Biochemist: The target is a PXMP2/4 family protein 4 from Dictyostelia: MSRLLVGLKLAQSHYLSQLHKYPVATKAVTSGFLYLISDSLVQGIELSRDKDKKYDFKRSMRMAVFGFAVTGPLFHYWFKYLDKHFPKKSYRHAFIKLTIDQVVCSPVFNFLFFSGMGILEGKSKDDIVEKLKKDWLTTYVSDCVVWPFINFVNFAYISSIHRVTFMNVCNIGWGAFLAKMNSSH

The starting minibinder, 90 residues long, is: KRRKKRRKEILRELFRRFFRLRAKFFRKMLRIVDVLEKMEALKESSSSGLSPEEQQEVIEFIEEELDEIAEIMMMLVRIMMKIMEIKQRE

In silico complex, binder last:
């Protein structure tokens, strides 16, 4: 117990140090690792339901590459841009940032996700367009519901010391949802 | 073919309802934001702040708005779950 607790505190301290020194790189690596975990969880469930299915490492690696190359850097610069234009600690600026995030960033991210994953998978333009027609709007709607709900729970019920951990766990779940949406036929 | 076309019509209506409810959610959130900004401005311009009766009125307004927002959030979740259910049957 005490060795595990000390190890977790050391890991958190190291993570925070890297986040301060190399914010984009740390966020990119974190996003890639979380997406790797997320797709591995989805595949674990798929393997438990179909004993002839084998773990597809390349699939999880494509999710990790997308998380590293796009998700981490995109949200770093996006939130930096929002904070630059709405810097006040006021309820109005907070509401504006959250609204713009949901109306602009979320649809763009979901478009980049399906398009980027399609490119990494070697899909034709027509196959990518069909995937977007099928799943983009549904994923966007889910985004619009899930994240306000998660943020409400985090603020109302999660103590401030645990909020980052709660959000990281939620991000693993969201990555699993994205992996499922990308892999579904 | 007829079943597939009807399914698309149901999905279309579910998405339409979703974005209509989201607009209502944003409008109610904006009402709360406006009240909170007014309270902050009064607090900064007056050393005494709001009277106990005025504070209670604001609290009751915010509580009613939060209850309505919670109902809207629950409806949005139900719509999302229905959309996902229809998509899984494909």
């Amino acid at each position: 117990m005490s060795r595990l607790l000390v190890g977790l505190k050391l890991a958190q301290s190291h993570y925070l140090s890297q986040l301060h020194k190399y914010p984009v790189a740390t966020k990119a690596v974190t996003s890639g690792f979380l997406y790797l975990i997320s797709d591995s969880l989805v595949q674990g469930i798929e393997l438990s339901r179909d004993k002839d299915k084998k773990y597809d490492f390349k699939r999880s690696m494509r999710m990790a590459v997308f998380g590293f190359a796009v998700t981490g850097p995109l949200f770093h610069y996006w939130f930096k841009y929002l904070d630059k234009h709405f810097p006040k600690k006021s309820y109005r600026h907070a509401f504006i940032k959250l609204t713009i995030d949901q109306v602009v960033c979320s649809p763009v991210f979901n478009f980049l996700f399906f398009s980027g994953m399609g490119i990494l998978e070697g899909k034709s333009k027509d196959d990518i367009v069909e995937k977007l027609k099928k799943d983009w709007l549904t994923t966007y709607v889910s985004d619009c519901v899930v994240w306000p709900f998660i943020n409400f729970v985090n603020f109302a019920y999660i103590s401030s010391i645990h909020r980052v951990t709660f959000m990281n766990v939620c991000n693993i779940g969201w990555g699993a949802f994205l992996a499922k949406m990308n892999s579904s036929h | 073919k007829r079943r597939k076309k009807r399914r698309k019509e149901i999905l279309r209506e579910l998405f339409r309802r979703f974005f209509r409810l989201r607009a209502k959610f944003f409008r109610k959130m904006l009402r709360i934001v406006d009240v909170l900004e007014k309270m902050e401005a009064l607090k900064e311009s007056s050393s005494s702040g709001l009277s106990p009766e005025e504070q209670q009125e604001v609290i009751e307004f915010i509580e009613e708005e939060l209850d309505e927002i919670a109902e809207i959030m629950m409806m949005l979740v139900r719509i999302m779950m229905k959309i996902m259910e229809i998509k899984q049957r494909e």

Where do they meet?

Structural biologist: On a mostly helical, hydrophobic surface. Binder helix 1 runs from the target's Leu137, Tyr140 and Val141 past Phe95 to Tyr91 and Arg92, while helix 2 covers Thr138, Val145 and Phe149. All structures here, and all verdicts on binding, are computed rather than measured.

Biochemist: Take L30M+V33Q+L36Y+E90D.

Structural biologist: Leu30, Val33 and Leu36 cover the target's Tyr91, Arg92 and Phe95; Glu90 grazes Lys134. The mutant is predicted to bind far worse, with no reliable placement. Polar glutamine may suit that aromatic patch poorly, though any swap could contribute.

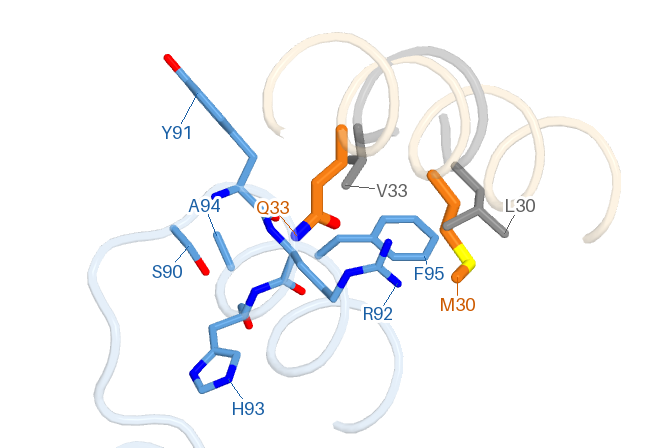
V33Q and L30M overlaid on the parent's pose near Tyr91, Arg92 and Phe95, with old side chains gray, new ones orange and target residues blue. In every panel, a dashed line is a polar contact in that particular model; a bond that most other predictions lack is treated as absent in the text.

Biochemist: What about F15Y+L30G?

Structural biologist: Phe15 rests on the target's Leu137, Thr138 and Val141, and Leu30 on Phe95. The pair is predicted to be neutral. Tyr15 hydrogen-bonds to Thr138, but Gly30 hardly reaches Phe95 and other contacts fade, so gain and loss may cancel.

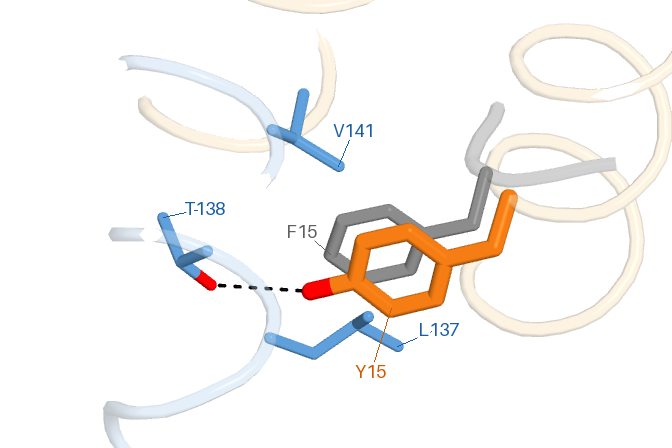
F15Y beside Leu137, Thr138 and Val141.

Biochemist: And F18M+R22K?

Structural biologist: Phe18 lies against the target's Val141, Cys144 and Val145; Arg22 hydrogen-bonds to Gln102 and Tyr140. These swaps are expected to reduce affinity sharply, and the pose becomes uncertain. Methionine lacks the ring's broad face, and lysine may fail to bridge both partners.

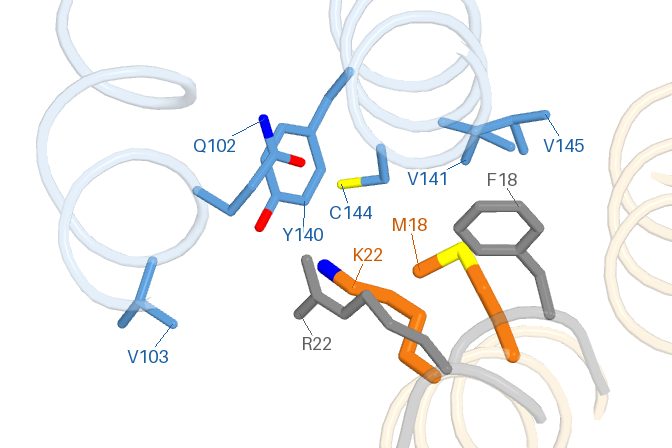
R22K and F18M near Gln102, Tyr140, Val141 and Val145.

Biochemist: R22N+D34K?

Structural biologist: This again replaces the bridging Arg22, along with Asp34, which forms a salt bridge with the target's Arg92. It is predicted to be very harmful, leaving no dependable pose. Asparagine is probably too short, and lysine could repel Arg92.

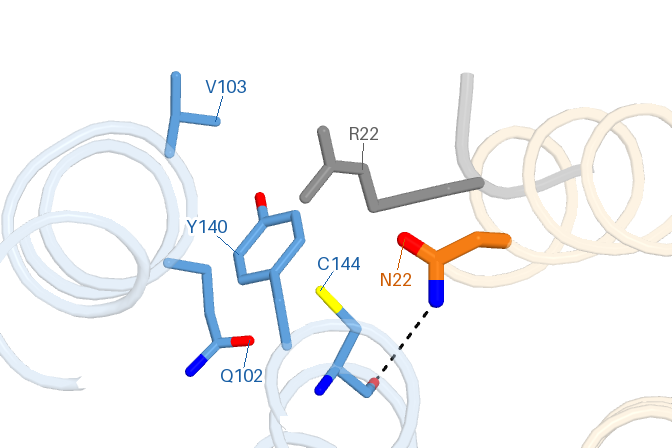
R22N near Gln102 and Tyr140.

Biochemist: How about M73L+K87L, on helix 2?

Structural biologist: Met73 touches the target's Phe149; Lys87 leans on Thr138 and hydrogen-bonds to the Lys134 backbone. Binding is predicted to be much worse, with no clear arrangement. Leucine cannot make lysine's bond, and may reach Phe149 less well than methionine.

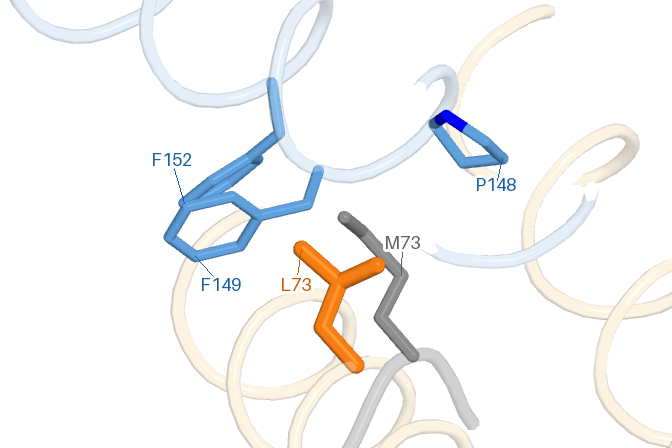
M73L near Pro148, Phe149 and Phe152.

Biochemist: What does F15I+E37R do?

Structural biologist: Phe15 sits in the target's Leu137 patch, and Glu37 lies along Tyr91 and Arg92, hydrogen-bonding to their backbone. The combination is predicted to be strongly deleterious, and the docking is unreliable. Arginine cannot accept hydrogen bonds as glutamate does, and isoleucine may underfill the patch.

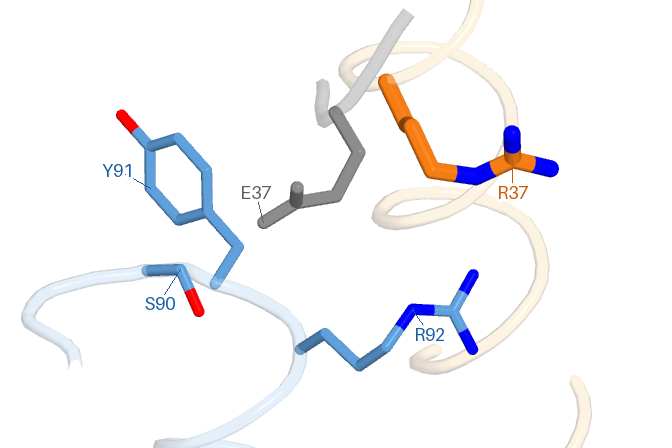
E37R overlaid on the parent's pose near Ser90, Tyr91 and Arg92.

Biochemist: And F19Y+R22S+F26W+K87E?

Structural biologist: Phe19 contacts the target's Leu137, Tyr140 and Val141, Phe26 contacts Phe95 and Thr99, and Arg22 and Lys87 supply hydrogen bonds. This mutant is predicted to bind far worse and finds no convincing pose. Losing both basic side chains is a plausible cause, though the larger rings might also crowd the site.

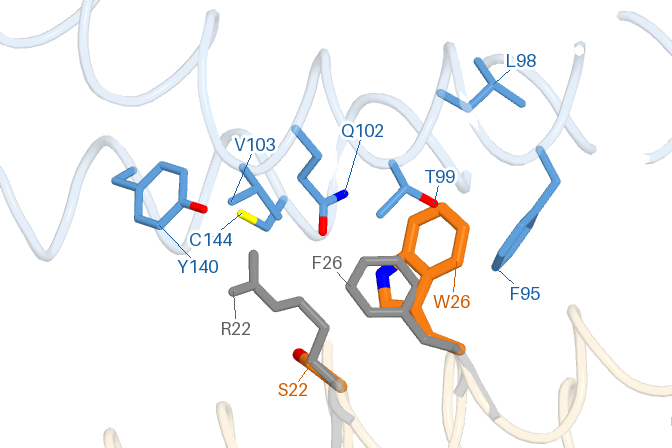
F26W and R22S overlaid on the parent's pose near Phe95, Thr99, Gln102 and Tyr140.

Biochemist: Consider E37D+L66M+M73W+M84Y.

Structural biologist: Glu37 holds the target's backbone at Tyr91 and Arg92, Leu66 has no steady partner, Met73 meets Phe149 and Met84 meets Phe177. The set is expected to enhance affinity, and becomes the parent. Asp37 keeps the backbone bonds and adds Ser90, while Met66 has no steady partner in this model. Trp73 covers Val145 and Phe149 and hydrogen-bonds to the Val145 backbone. Tyr84 moves to Thr138 and hydrogen-bonds to Ser142, and the binder's Phe25 now reaches Pro148. Rings that both cover surface and donate a bond probably help, but no swap is isolated.

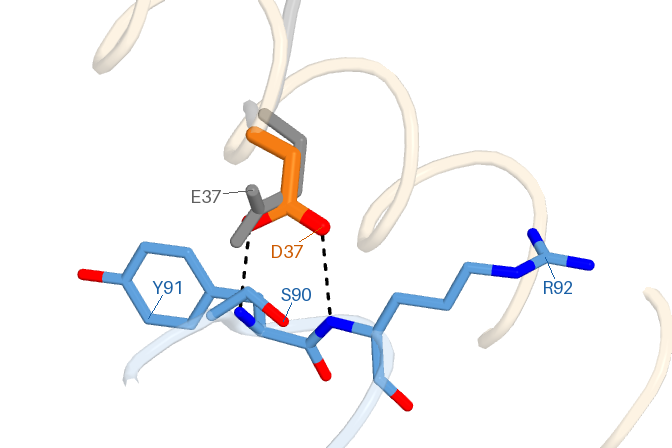
E37D near Ser90, Tyr91 and Arg92, with the old binder overlaid on the new pose.

Biochemist: F15Y+V33A on that parent?

Structural biologist: Phe15 still touches the target's Leu137, Thr138 and Val141; Val33 touches Tyr91, Arg92 and Phe95. The pair is predicted to be beneficial and is carried forward as the parent. Tyr15 again hydrogen-bonds to Thr138. Ala33 keeps only Tyr91, while Leu30 gains Arg92, perhaps because a smaller neighbour lets the helix settle. Either swap could be responsible.

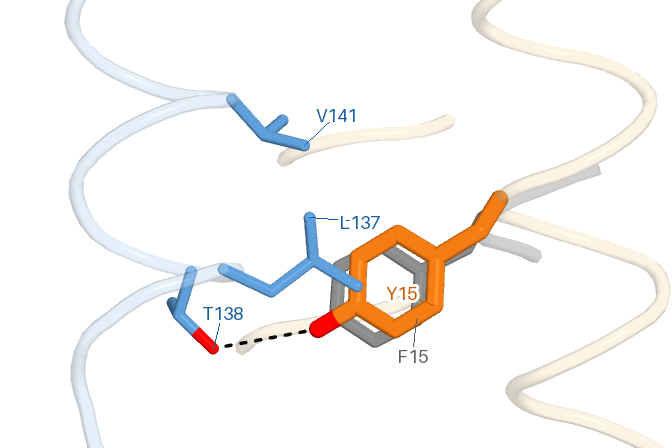
F15Y with Leu137, Thr138 and Val141.

Biochemist: What of R22Y+L30Q+A33I+E40F?

Structural biologist: Arg22 bonds to the target's Gln102 and Tyr140, Leu30 touches Arg92 and Phe95, Ala33 touches Tyr91, and Glu40 only brushes it. The mutant is predicted to bind worse. Tyr22 trades arginine's bonds for one to the Cys144 backbone, Gln30 loses Arg92, and Phe40 finds no steady partner. Ile33 gains Phe95, but its bulk may explain why Asp37 loses its packing against Ser90 and Tyr91.

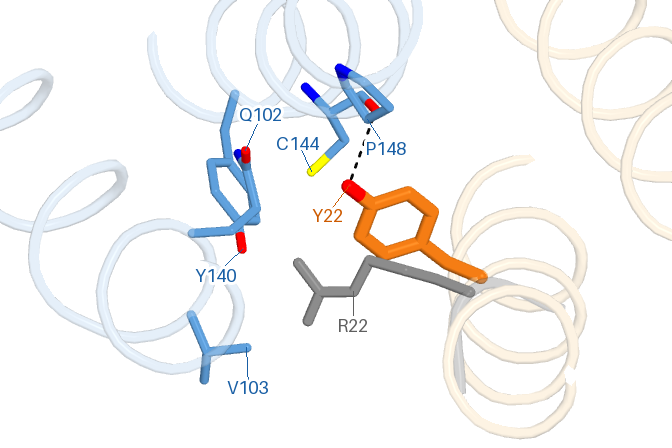
R22Y near Gln102, Tyr140 and Cys144.

Biochemist: Y15S+F19W+A33R+W73V?

Structural biologist: Tyr15 and Phe19 cover the target's Leu137 patch, Ala33 faces Tyr91, and Trp73 spans Val145 and Phe149. This is predicted to be severely harmful, with no trustworthy pose. Serine and valine give up much surface, and the new arginine may repel Arg92.

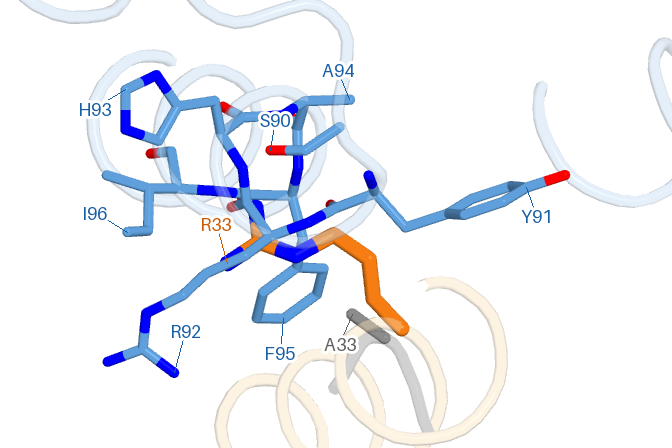
A33R overlaid on the parent's pose near Tyr91, Arg92 and Phe95.

Biochemist: And F26G+A33R+M66I+K87E?

Structural biologist: Phe26 contacts the target's Phe95, Thr99 and Gln102, Ala33 contacts Tyr91, Met66 now reaches Phe152, and Lys87 bonds to the Lys134 backbone. The swaps are expected to reduce affinity greatly, and no pose is secure. Glycine probably leaves a gap, glutamate cannot donate lysine's bond, and arginine may crowd Tyr91.

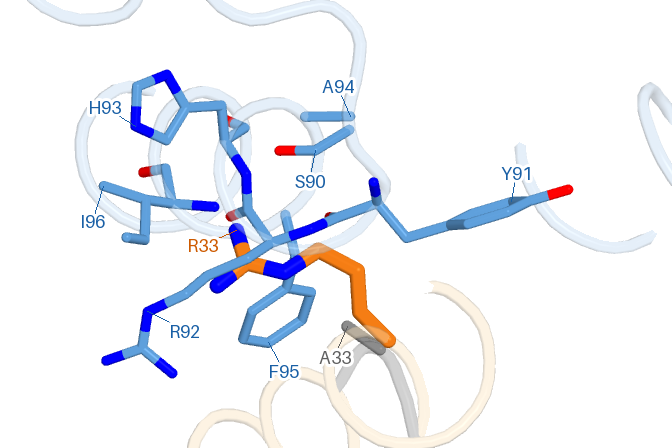
A33R set onto the parent's pose beside Tyr91, Arg92 and Phe95.

Biochemist: What happens with F25M+L36M?

Structural biologist: Phe25 touches the target's Pro148, and Leu36 touches Tyr91. The pair is predicted to be harmless, and the parent stays. Met36 keeps Tyr91, while Met25 lets go of Pro148, suggesting that contact matters little.

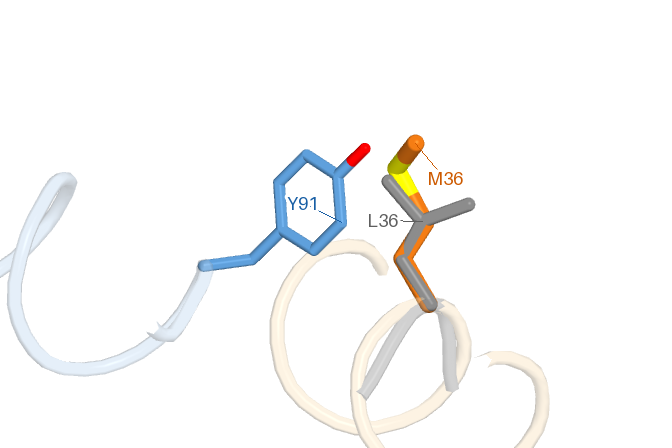
L36M beside Tyr91.

Biochemist: And F25M+F26L?

Structural biologist: These rings cover the target's Pro148 and the Phe95, Thr99 and Gln102 patch, respectively. The mutant is predicted to bind about as well as the parent. Met25 again loses Pro148, Leu26 retains only Phe95, and Arg22 slips off Cys144. A hydrophobic contact with Phe95 may be enough.

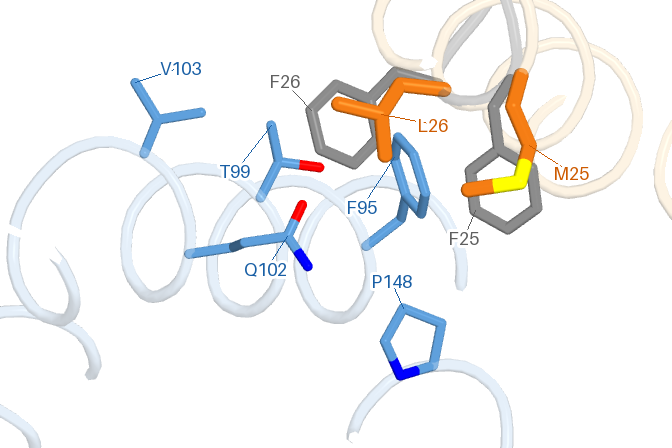
F26L and F25M near Phe95, Thr99, Gln102 and Pro148.

Biochemist: L42A+V77T?

Structural biologist: Leu42 has no steady partner, and Val77 skims the target's Val145. The change is predicted to be neutral. Ala42 and Thr77 behave like the residues they replace, probably because both positions are peripheral.

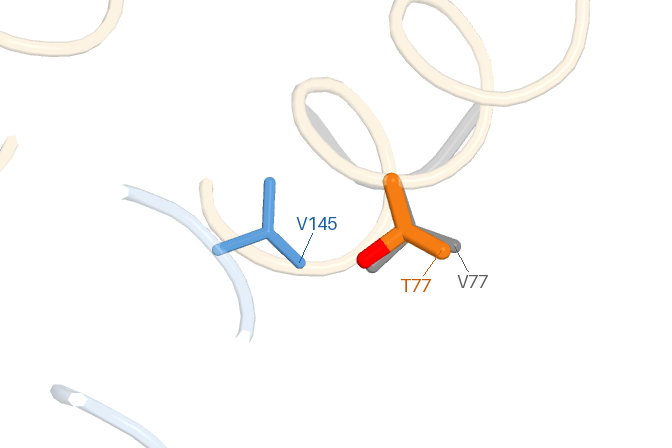
V77T beside Val145.

Biochemist: Which design comes out best?

Structural biologist: The one carrying F15Y+V33A+E37D+L66M+M73W+M84Y, predicted to bind better than the start, with a confidently modelled interface: KRRKKRRKEILRELYRRFFRLRAKFFRKMLRIADVLDKMEALKESSSSGLSPEEQQEVIEFIEEEMDEIAEIWMMLVRIMMKIYEIKQRE

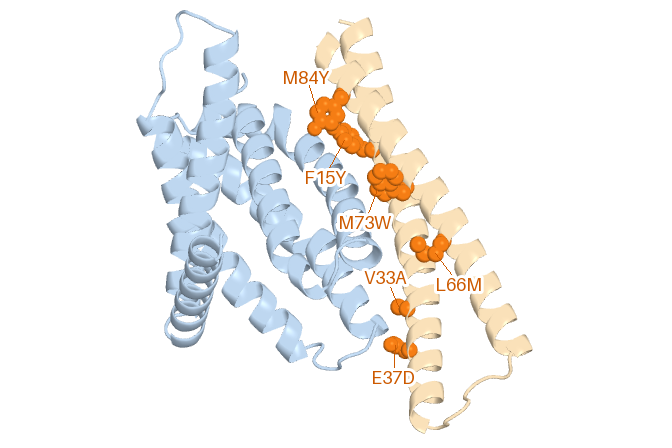
The final complex, with the target pale blue, the binder pale orange and side chains that differ from the start as orange spheres.

Biochemist: So what does this target want?

Structural biologist: The predictions favor aromatic rings at binder positions 15, 18 and 19, over the target's Leu137, Tyr140, Val141 and Val145, and hydrophobic residues at 26 and 30, against Phe95. Tyr15, Trp73 and Tyr84 combine packing with hydrogen bonds. They also favor keeping Arg22 for Gln102 and Tyr140, Lys87 for the Lys134 backbone, acids at 34 and 37 near Arg92, and a small residue at 33. Positions 25, 36, 42 and 77 look tolerant of modest swaps. Avoid positive charge near Arg92, bulk at 33, and replacing Arg22 or Lys87, remembering that these lessons all come from combined swaps.